# Shaping a minibinder for a bacterial DUF6883 domain-containing protein

Target, a DUF6883 domain-containing protein (possibly just one domain of it): MELPNAGSAIVTTDKLRAYLLSDAHPVGQYKALFFKNLGYDEADADILRQDLLNIAAEQEISDSQQSAYGTKYIVDGPVRTPSGNEVSIRTVWIVESGTSEPRLVTAYPI

Starting minibinder, 84 residues: MYTDKEAVKILYEKIDEYEKAGKKYILPLKMIALLREKAVENKELLKAAKEAEDVEFILNRMIKSGDEVLEFAGKAFLRFIKSV

Predicted starting complex, target first:
């Protein structure tokens, strides 16, 4: 089963630059360290965005979780990192109640 | 009963065995362990981890994983962030 409306999936600039790749975010910095060890720095935000969107478009859902606020979908997939390695990334998306477009909640290497 | 620092040391010993066994989820396990280690003496970080949208989600997935080390790490940290 594929992510619903994967072609319209949203990864916000704030999610990328202010959290996932941020050296300054109190929690995010400890996730950003792992992305940086894979070769993604802050200048690679657009590359990471495209890698996450490609996972959403090309891979099957690993799991889903419904709530009153919407449905979360887990989609895992490979990327070739800027350092040249292949790694699996877990992406988590939400389709909020009353919306149709998945929005990235988080991502981390697995 | 272990102090918070002793509990983190035990977690890293389990992580070392997990990594040597070549298990799949070593990276998220290390990421969560690092965050817990940094939060031991940083109450502001601990509160921020409680409020982060993704941290509790990740811990719950580890708890449901069926792997003893992932479950240990997830339960221990979830209990820790809920104490504040």
């Amino acid at each position: 089963m594929e992510l619903p409306n994967a072609g319209s999936a949203i990864v916000t600039t704030d999610k990328l630059r202010a959290y996932l790749l941020s050296d300054a975010h109190p929690v995010g910095q400890y996730k950003a360290l792992f992305f940086k060890n894979l070769g993604y720095d802050e200048a690679d935000a657009d590359i990471l965005r495209q890698d996450l969107l490609n996972i959403a478009a090309e891979q099957e859902i690993s799991d889903s979780q419904q709530s009153a606020y919407g449905t979360k979908y887990i989609v895992d997939g490979p990327v070739r990192t800027p350092s040249g390695n292949e790694v699996s990334i877990r992406t988590v998306w939400i389709v909020e109640s009353g919306t149709s477009e998945p929005r990235l909640v988080t991502a981390y290497p697995i | 009963m272990y102090t918070d620092k002793e509990a983190v040391k035990i977690l890293y010993e389990k992580i070392d065995e997990y990594e040597k066994a070549g298990k799949k989820y070593i990276l998220p396990l290390k990421m969560i362990a690092l965050l817990r280690e940094k939060a031991v003496e940083n109450k502001e970080l601990l509160k921020a981890a409680k409020e982060a949208e993704d941290v509790e989600f990740i811990l719950n997935r580890m708890i449901k994983s069926g792997d003893e080390v992932l479950e240990f790490a997830g339960k221990a940290f979830l209990r820790f962030i809920k104490s504040v």

The target site has a helical side, including Y19, V27, Y30, K31 and F34, and a strand side, including D63, K72, I74, R90, V92, T106, Y108 and P109, with I110 ending the chain. The starting binder lays helix 2 across target Y30, F34 and Y108, helix 3 against target V27 and Y30, and helix 4 over the strands.

All structures and binding effects described here are computed predictions, not laboratory measurements. Each trial changes binder positions in the baseline, the best design so far.

## Trial 1

What would you expect from changing P to S at position 28, I to V at position 32 and L to M at position 35?

Result: Expect stronger binding, probably. Binder S28 keeps proline's contacts with target Y108 and I110 and adds a backbone-to-backbone hydrogen bond with target P109, plausibly because serine has the backbone NH that proline lacks. Position 35 still rests on target Y30, and position 32 has no lasting contact either way. No change can take sole credit, and all three enter the baseline.

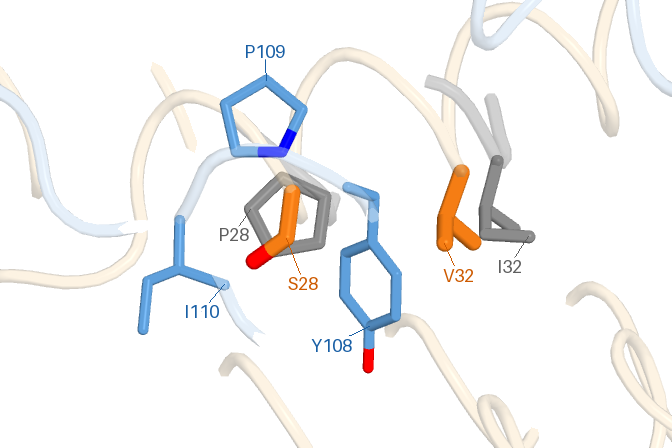
P to S at position 28 and I to V at position 32 are shown with target Y108, P109 and I110, with old side chains gray, new ones orange and target residues blue. These views use one predicted model apiece and draw its polar contacts as dashes; only those that persist from model to model count as bonds in the text.

## Trial 2

True or false: changing S to Y at position 28, M to L at position 35 and F to L at position 72 strengthens binding.

Result: False; predicted binding gets much weaker. The binder cannot be placed reliably, so its new contacts are unknown. Tyrosine may be too bulky where serine meets target Y108, P109 and I110, though the changes beside target Y30 and in binder helix 5 could contribute.

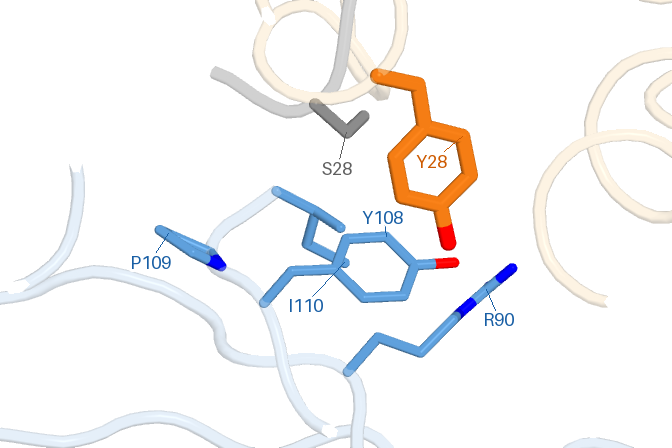
S to Y at position 28 is overlaid on the baseline pose beside target Y108, P109 and I110.

## Trial 3

Is binding impaired by changing L to V at position 27, S to D at position 28 and F to N at position 57?

Result: Yes, severely, according to the prediction, which finds no dependable binding arrangement. In the baseline, binder L27 and S28 hold the target's chain end, while F57 lies against target Q65, K72, I74 and V92. The changes may strip nonpolar packing from both areas at once.

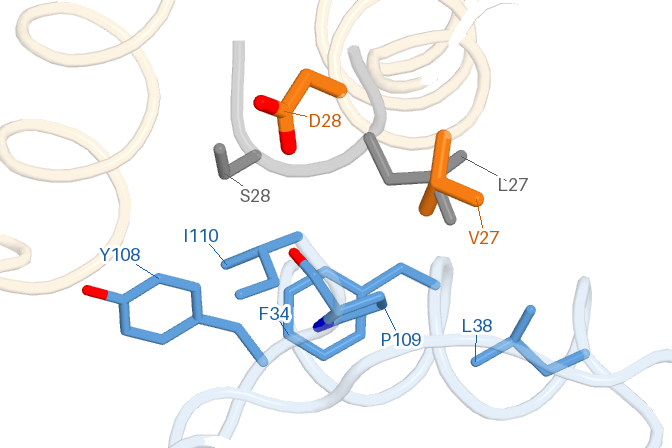
L to V at position 27 and S to D at position 28 appear with target F34, Y108, P109 and I110.

## Trial 4

What is your best estimate: does changing M to W at position 35, D to W at position 54 and I to F at position 58 strengthen, weaken or preserve binding?

Result: It weakens binding greatly, by this computed estimate, and leaves the binder's placement uncertain. Binder D54 hydrogen-bonds to target Y19 and T106 and pairs with target K31's positive charge. Tryptophan cannot reproduce that network, and the three large aromatics may also crowd the interface.

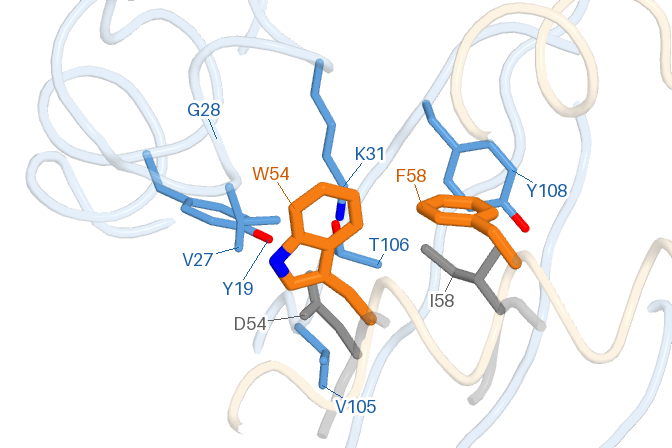
D to W at position 54 and I to F at position 58 are overlaid on the baseline pose near target Y19, K31, T106 and Y108.

## Trial 5

Is binding lost on changing M to V at position 35?

Result: Yes, in part: predicted binding declines. Both residues touch target Y30 from helix 2, so the contacts alone do not explain it. Short, branched valine may cover the ring less well, and it generally suits helices less than methionine does.

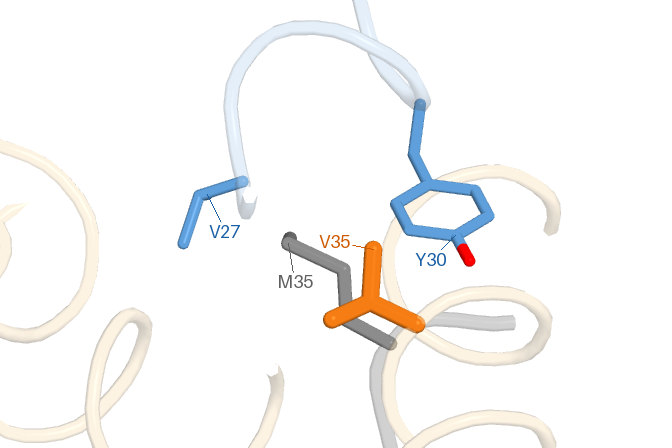
M to V at position 35 is shown with target V27 and Y30.

## Trial 6

What would you expect from changing M to Y at position 31, L to V at position 34 and N to L at position 42?

Result: Expect far weaker binding, with no trustworthy model of the complex. Binder M31 normally sits among target K31, F34 and Y108, where a rigid ring may fit poorly. Shortening binder L34 could also loosen its hold on target Y30, which binder N42 only grazes.

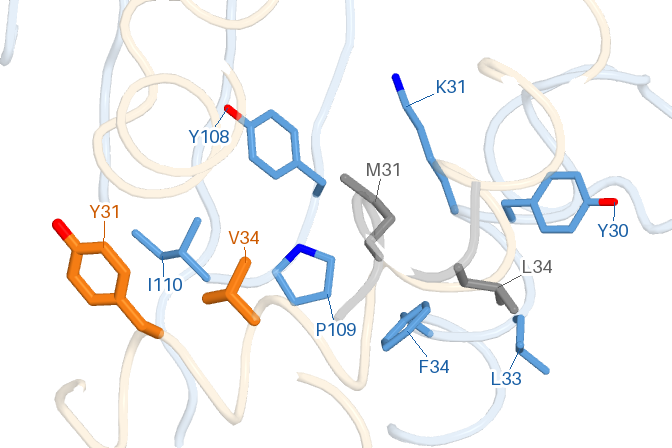
M to Y at position 31 and L to V at position 34 are overlaid on the baseline pose near target Y30, K31, F34 and Y108.

## Trial 7

True or false: changing I to D at position 58 strengthens binding.

Result: True, predicted binding improves. On helix 4, aspartate keeps isoleucine's contact with target Y108 and adds a salt bridge to target K31, which also pairs with binder D54. The extra negative charge beside this lysine likely explains the gain, so a position that looks hydrophobic can still profit from charge. D58 joins the baseline.

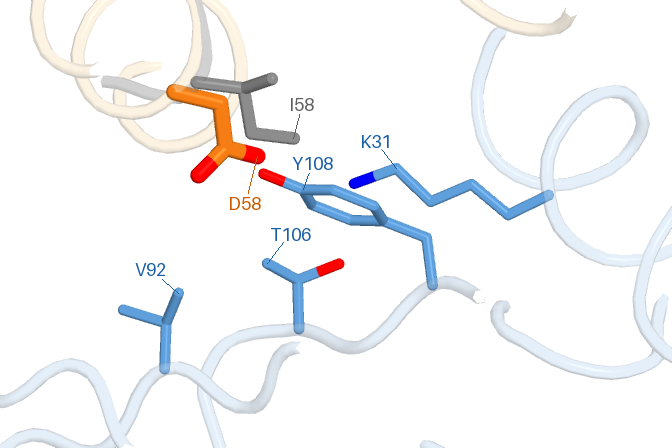
I to D at position 58 is shown with target K31, V92, T106 and Y108.

## Trial 8

Is binding impaired by changing K to F at position 30, D to L at position 54 and F to D at position 57?

Result: Yes, modelled binding is badly impaired, and no reliable pose emerges. Leucine cannot make binder D54's polar bonds with target Y19 and K31, while aspartate at 57 would put charge against nonpolar target I74 and V92. Either mismatch could be responsible, as could replacing binder K30 beside target F34.

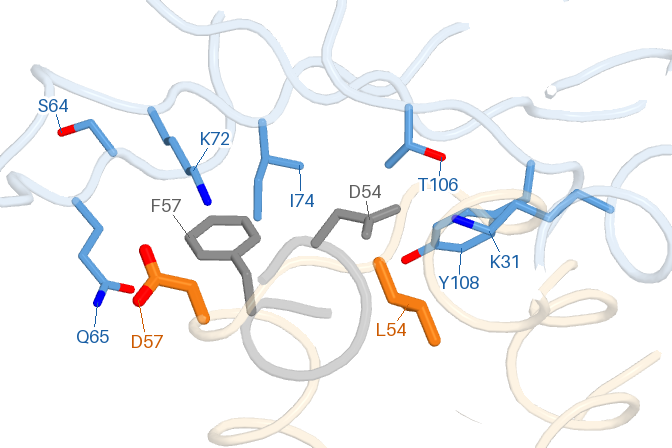
F to D at position 57 and D to L at position 54 are overlaid on the baseline pose near target K31, Q65, K72, I74 and T106.

## Trial 9

By your best estimate, does changing M to F at position 35 strengthen, weaken or preserve binding?

Result: It weakens binding sharply, by this prediction. Phenylalanine keeps the contact with target Y30 and also reaches target V27, so no lost contact accounts for the drop. Taken with the valine result, this suggests that the spot prefers a flexible chain of moderate size.

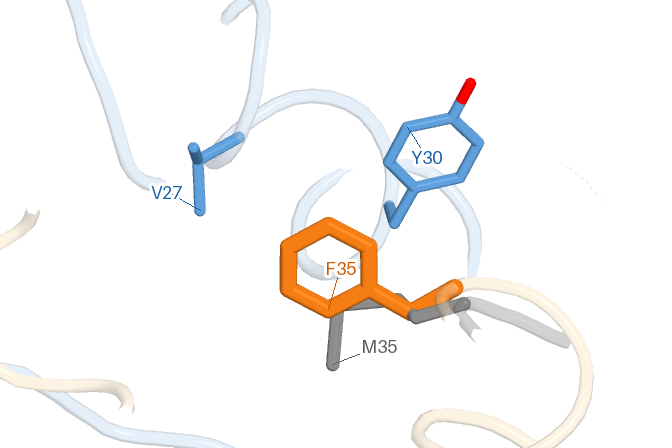
M to F at position 35 is shown with target V27 and Y30.

## Trial 10

Is binding lost on changing E to K at position 17, S to Y at position 28 and N to D at position 42?

Result: Yes, predicted binding declines steeply. Binder Y28 still touches target Y108 and I110 but lacks the backbone hydrogen bond to target P109. Binder loop residue 42 loses the hydrogen bond it makes to target Y30 in this baseline, while position 17 stays off the interface. Both lost bonds may matter.

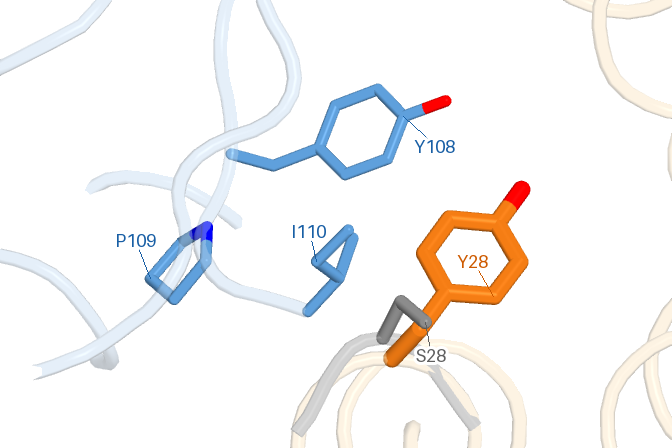
S to Y at position 28 is shown with target Y108, P109 and I110.

## Trial 11

What would you expect from changing L to V at position 27, L to F at position 45 and F to Y at position 57?

Result: Expect much weaker binding, with the new contacts unresolved. In the baseline, binder L27 meets target F34, P109 and I110, binder L45 meets target V27 and Y30, and binder F57 lies on the strands. These changes look conservative, which suggests that shape matters closely at one or more of the three positions.

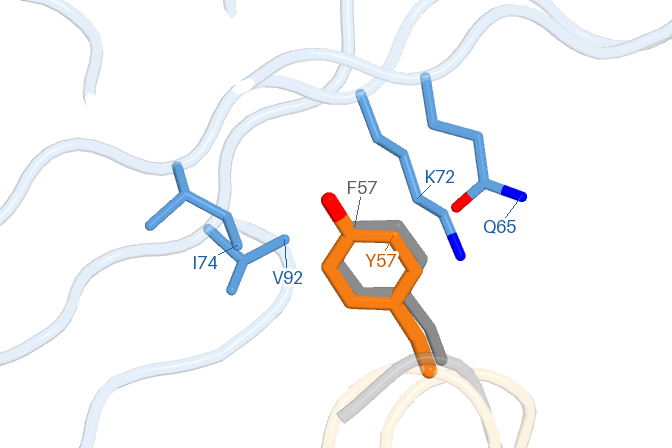
F to Y at position 57 is shown with target Q65, K72, I74 and V92.

## Trial 12

True or false: changing N to Q at position 42 strengthens binding.

Result: False; predicted binding is essentially unchanged. Both amide residues hydrogen-bond to target Y30, and the loop presumably accommodates glutamine's extra length. The baseline keeps N42.

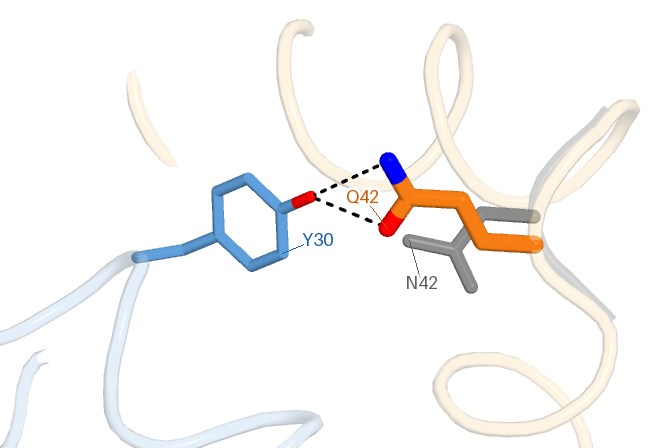
N to Q at position 42 is shown with target Y30.

## Trial 13

Is binding impaired by changing Y to R at position 18, R to W at position 61 and M to F at position 62?

Result: Not at all; it is predicted to be enhanced. Position 61 gives up a salt bridge with target D63, keeps touching target I74 and now lies against target R90. Tryptophan's broad, uncharged ring may suit an arginine neighbour better than another positive charge does. Binder F62 only brushes target Y108, and binder R18 makes no lasting contact. Their separate effects are unknown, and all three join the baseline.

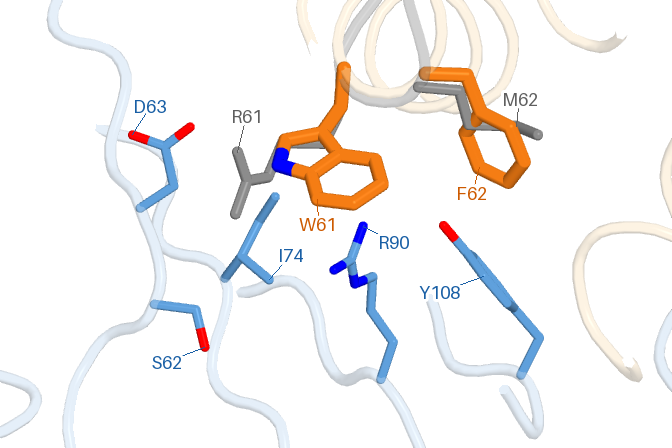
R to W at position 61 and M to F at position 62 appear with target D63, I74, R90 and Y108.

## Trial 14

Would you estimate that changing S to L at position 28 strengthens, weakens or preserves binding?

Result: It weakens binding greatly, by this computed estimate. Leucine retains the contacts with target Y108 and I110 but loses the backbone bond to target P109, perhaps because its bulk holds the chains apart. Binder N42 also loses its bond to target Y30, and a new salt bridge from binder E53 to target R103 does not compensate.

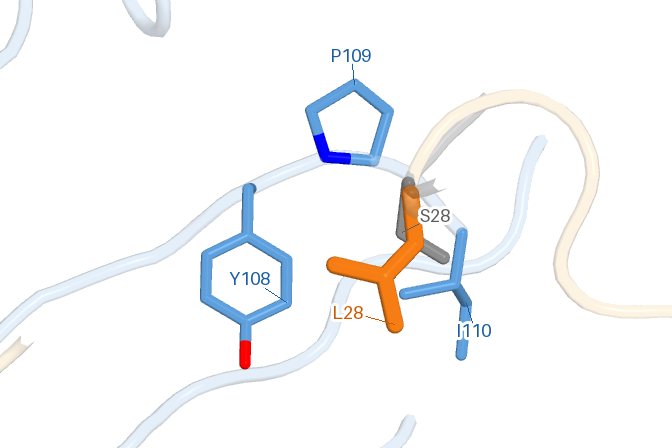
S to L at position 28 is shown with target Y108, P109 and I110.

## Trial 15

Is binding lost on changing S to N at position 28?

Result: Yes, predicted binding declines, though less than with leucine. Contact with target Y108 and I110 persists and binder D54 gains a hydrogen bond to target T106, yet the backbone bond to target P109 disappears again. Asparagine is polar like serine, so small size appears to be what this position needs.

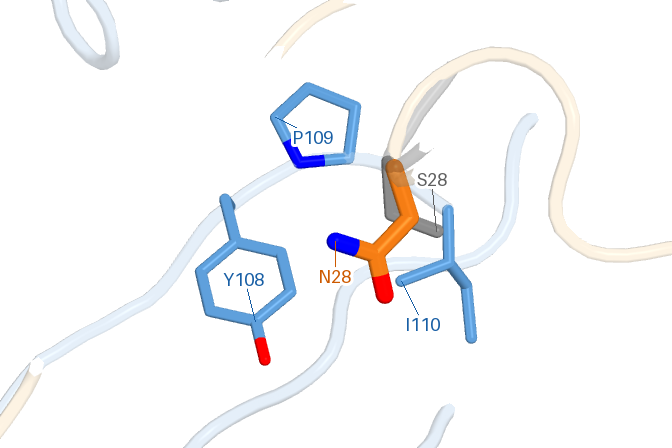
S to N at position 28 is shown with target Y108, P109 and I110.

## Trial 16

What would you expect from changing L to W at position 34, N to W at position 42 and F to S at position 57?

Result: Expect far weaker binding, and no clear docking position. Serine is probably too small to replace binder F57 over target I74 and V92. The tryptophans may also crowd target Y30, where the baseline supplies leucine packing and a hydrogen bond.

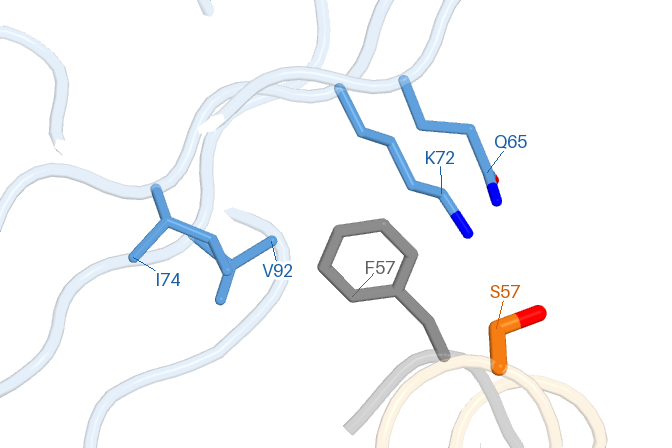
F to S at position 57 is overlaid on the baseline pose near target Q65, K72, I74 and V92.

## Trial 17

True or false: changing Y to V at position 25, A to K at position 48 and W to Q at position 61 strengthens binding.

Result: False; modelled binding gets much weaker. Position 25 lets go of target I110, position 61 keeps target I74 but loses R90, and position 48 still touches target P26. Binder N42's bond to target Y30 also goes. New contacts from binder D54, F62 and K64 to target T106, Y108 and D63, respectively, fall short, possibly because the lost aromatic packing matters more.

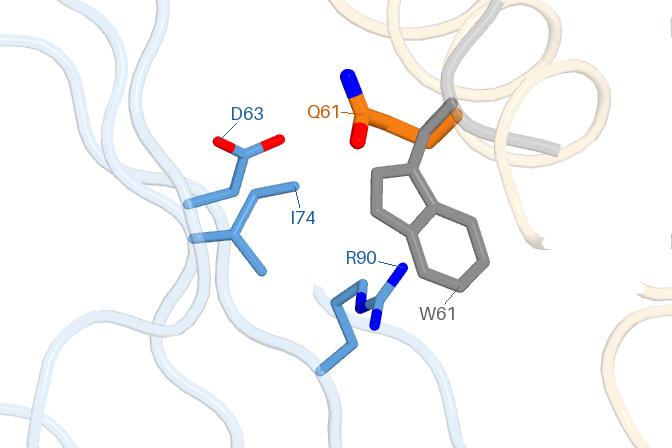
W to Q at position 61 is shown with target D63, I74 and R90.

## Trial 18

Is binding impaired by changing F to L at position 62?

Result: No, it is predicted to be preserved. The faint contact with target Y108 disappears, and binder W61 gains a hydrogen bond to target D63. The ring at 62 seems dispensable, though the baseline keeps it.

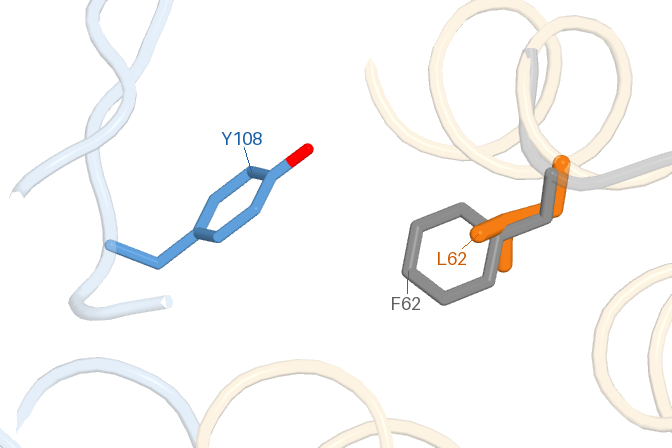
F to L at position 62 is shown with target Y108.

## What this target wants from a binder

The best design overall comes from trial 13: MYTDKEAVKILYEKIDEREKAGKKYILSLKMVALMREKAVENKELLKAAKEAEDVEFDLNWFIKSGDEVLEFAGKAFLRFIKSV

It carries R18, S28, V32, M35, D58, W61 and F62. Its interface is modelled with confidence, and its predicted binding is far better than the starting design's.

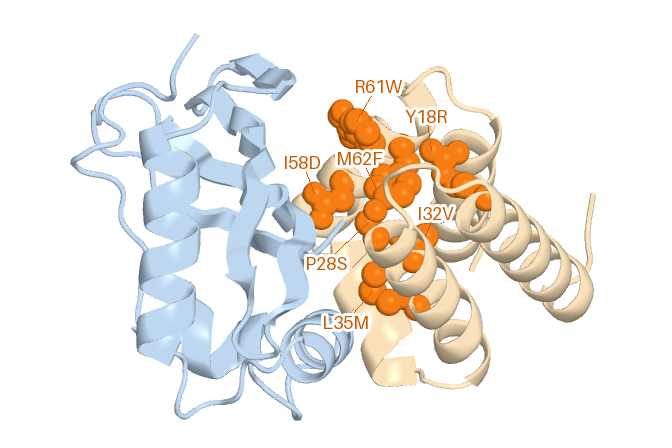
The final complex shows the target in pale blue and the binder in pale orange, with side chains that differ from the start as orange spheres.

On binder helix 2, the predictions favor a small serine at 28, which appears to let the backbone bond to target P109, and flexible methionine at 35 against target Y30. They disfavor larger residues at 28, and valine or phenylalanine at 35. In the following loop, either asparagine or glutamine at 42 serves target Y30.

On helix 4, they favor aspartates at 54 and 58 around target K31, phenylalanine at 57 over target I74 and V92, and tryptophan at 61 against target I74 and R90. Of these, only D58 is tested alone; the rest are inferred from grouped changes, as is the value of keeping binder Y25, L27, M31, L34 and L45 for packing. With that caution, the predictions argue against a hydrophobic residue at 54, a small polar one at 57, and adding bulk merely to touch more of the target.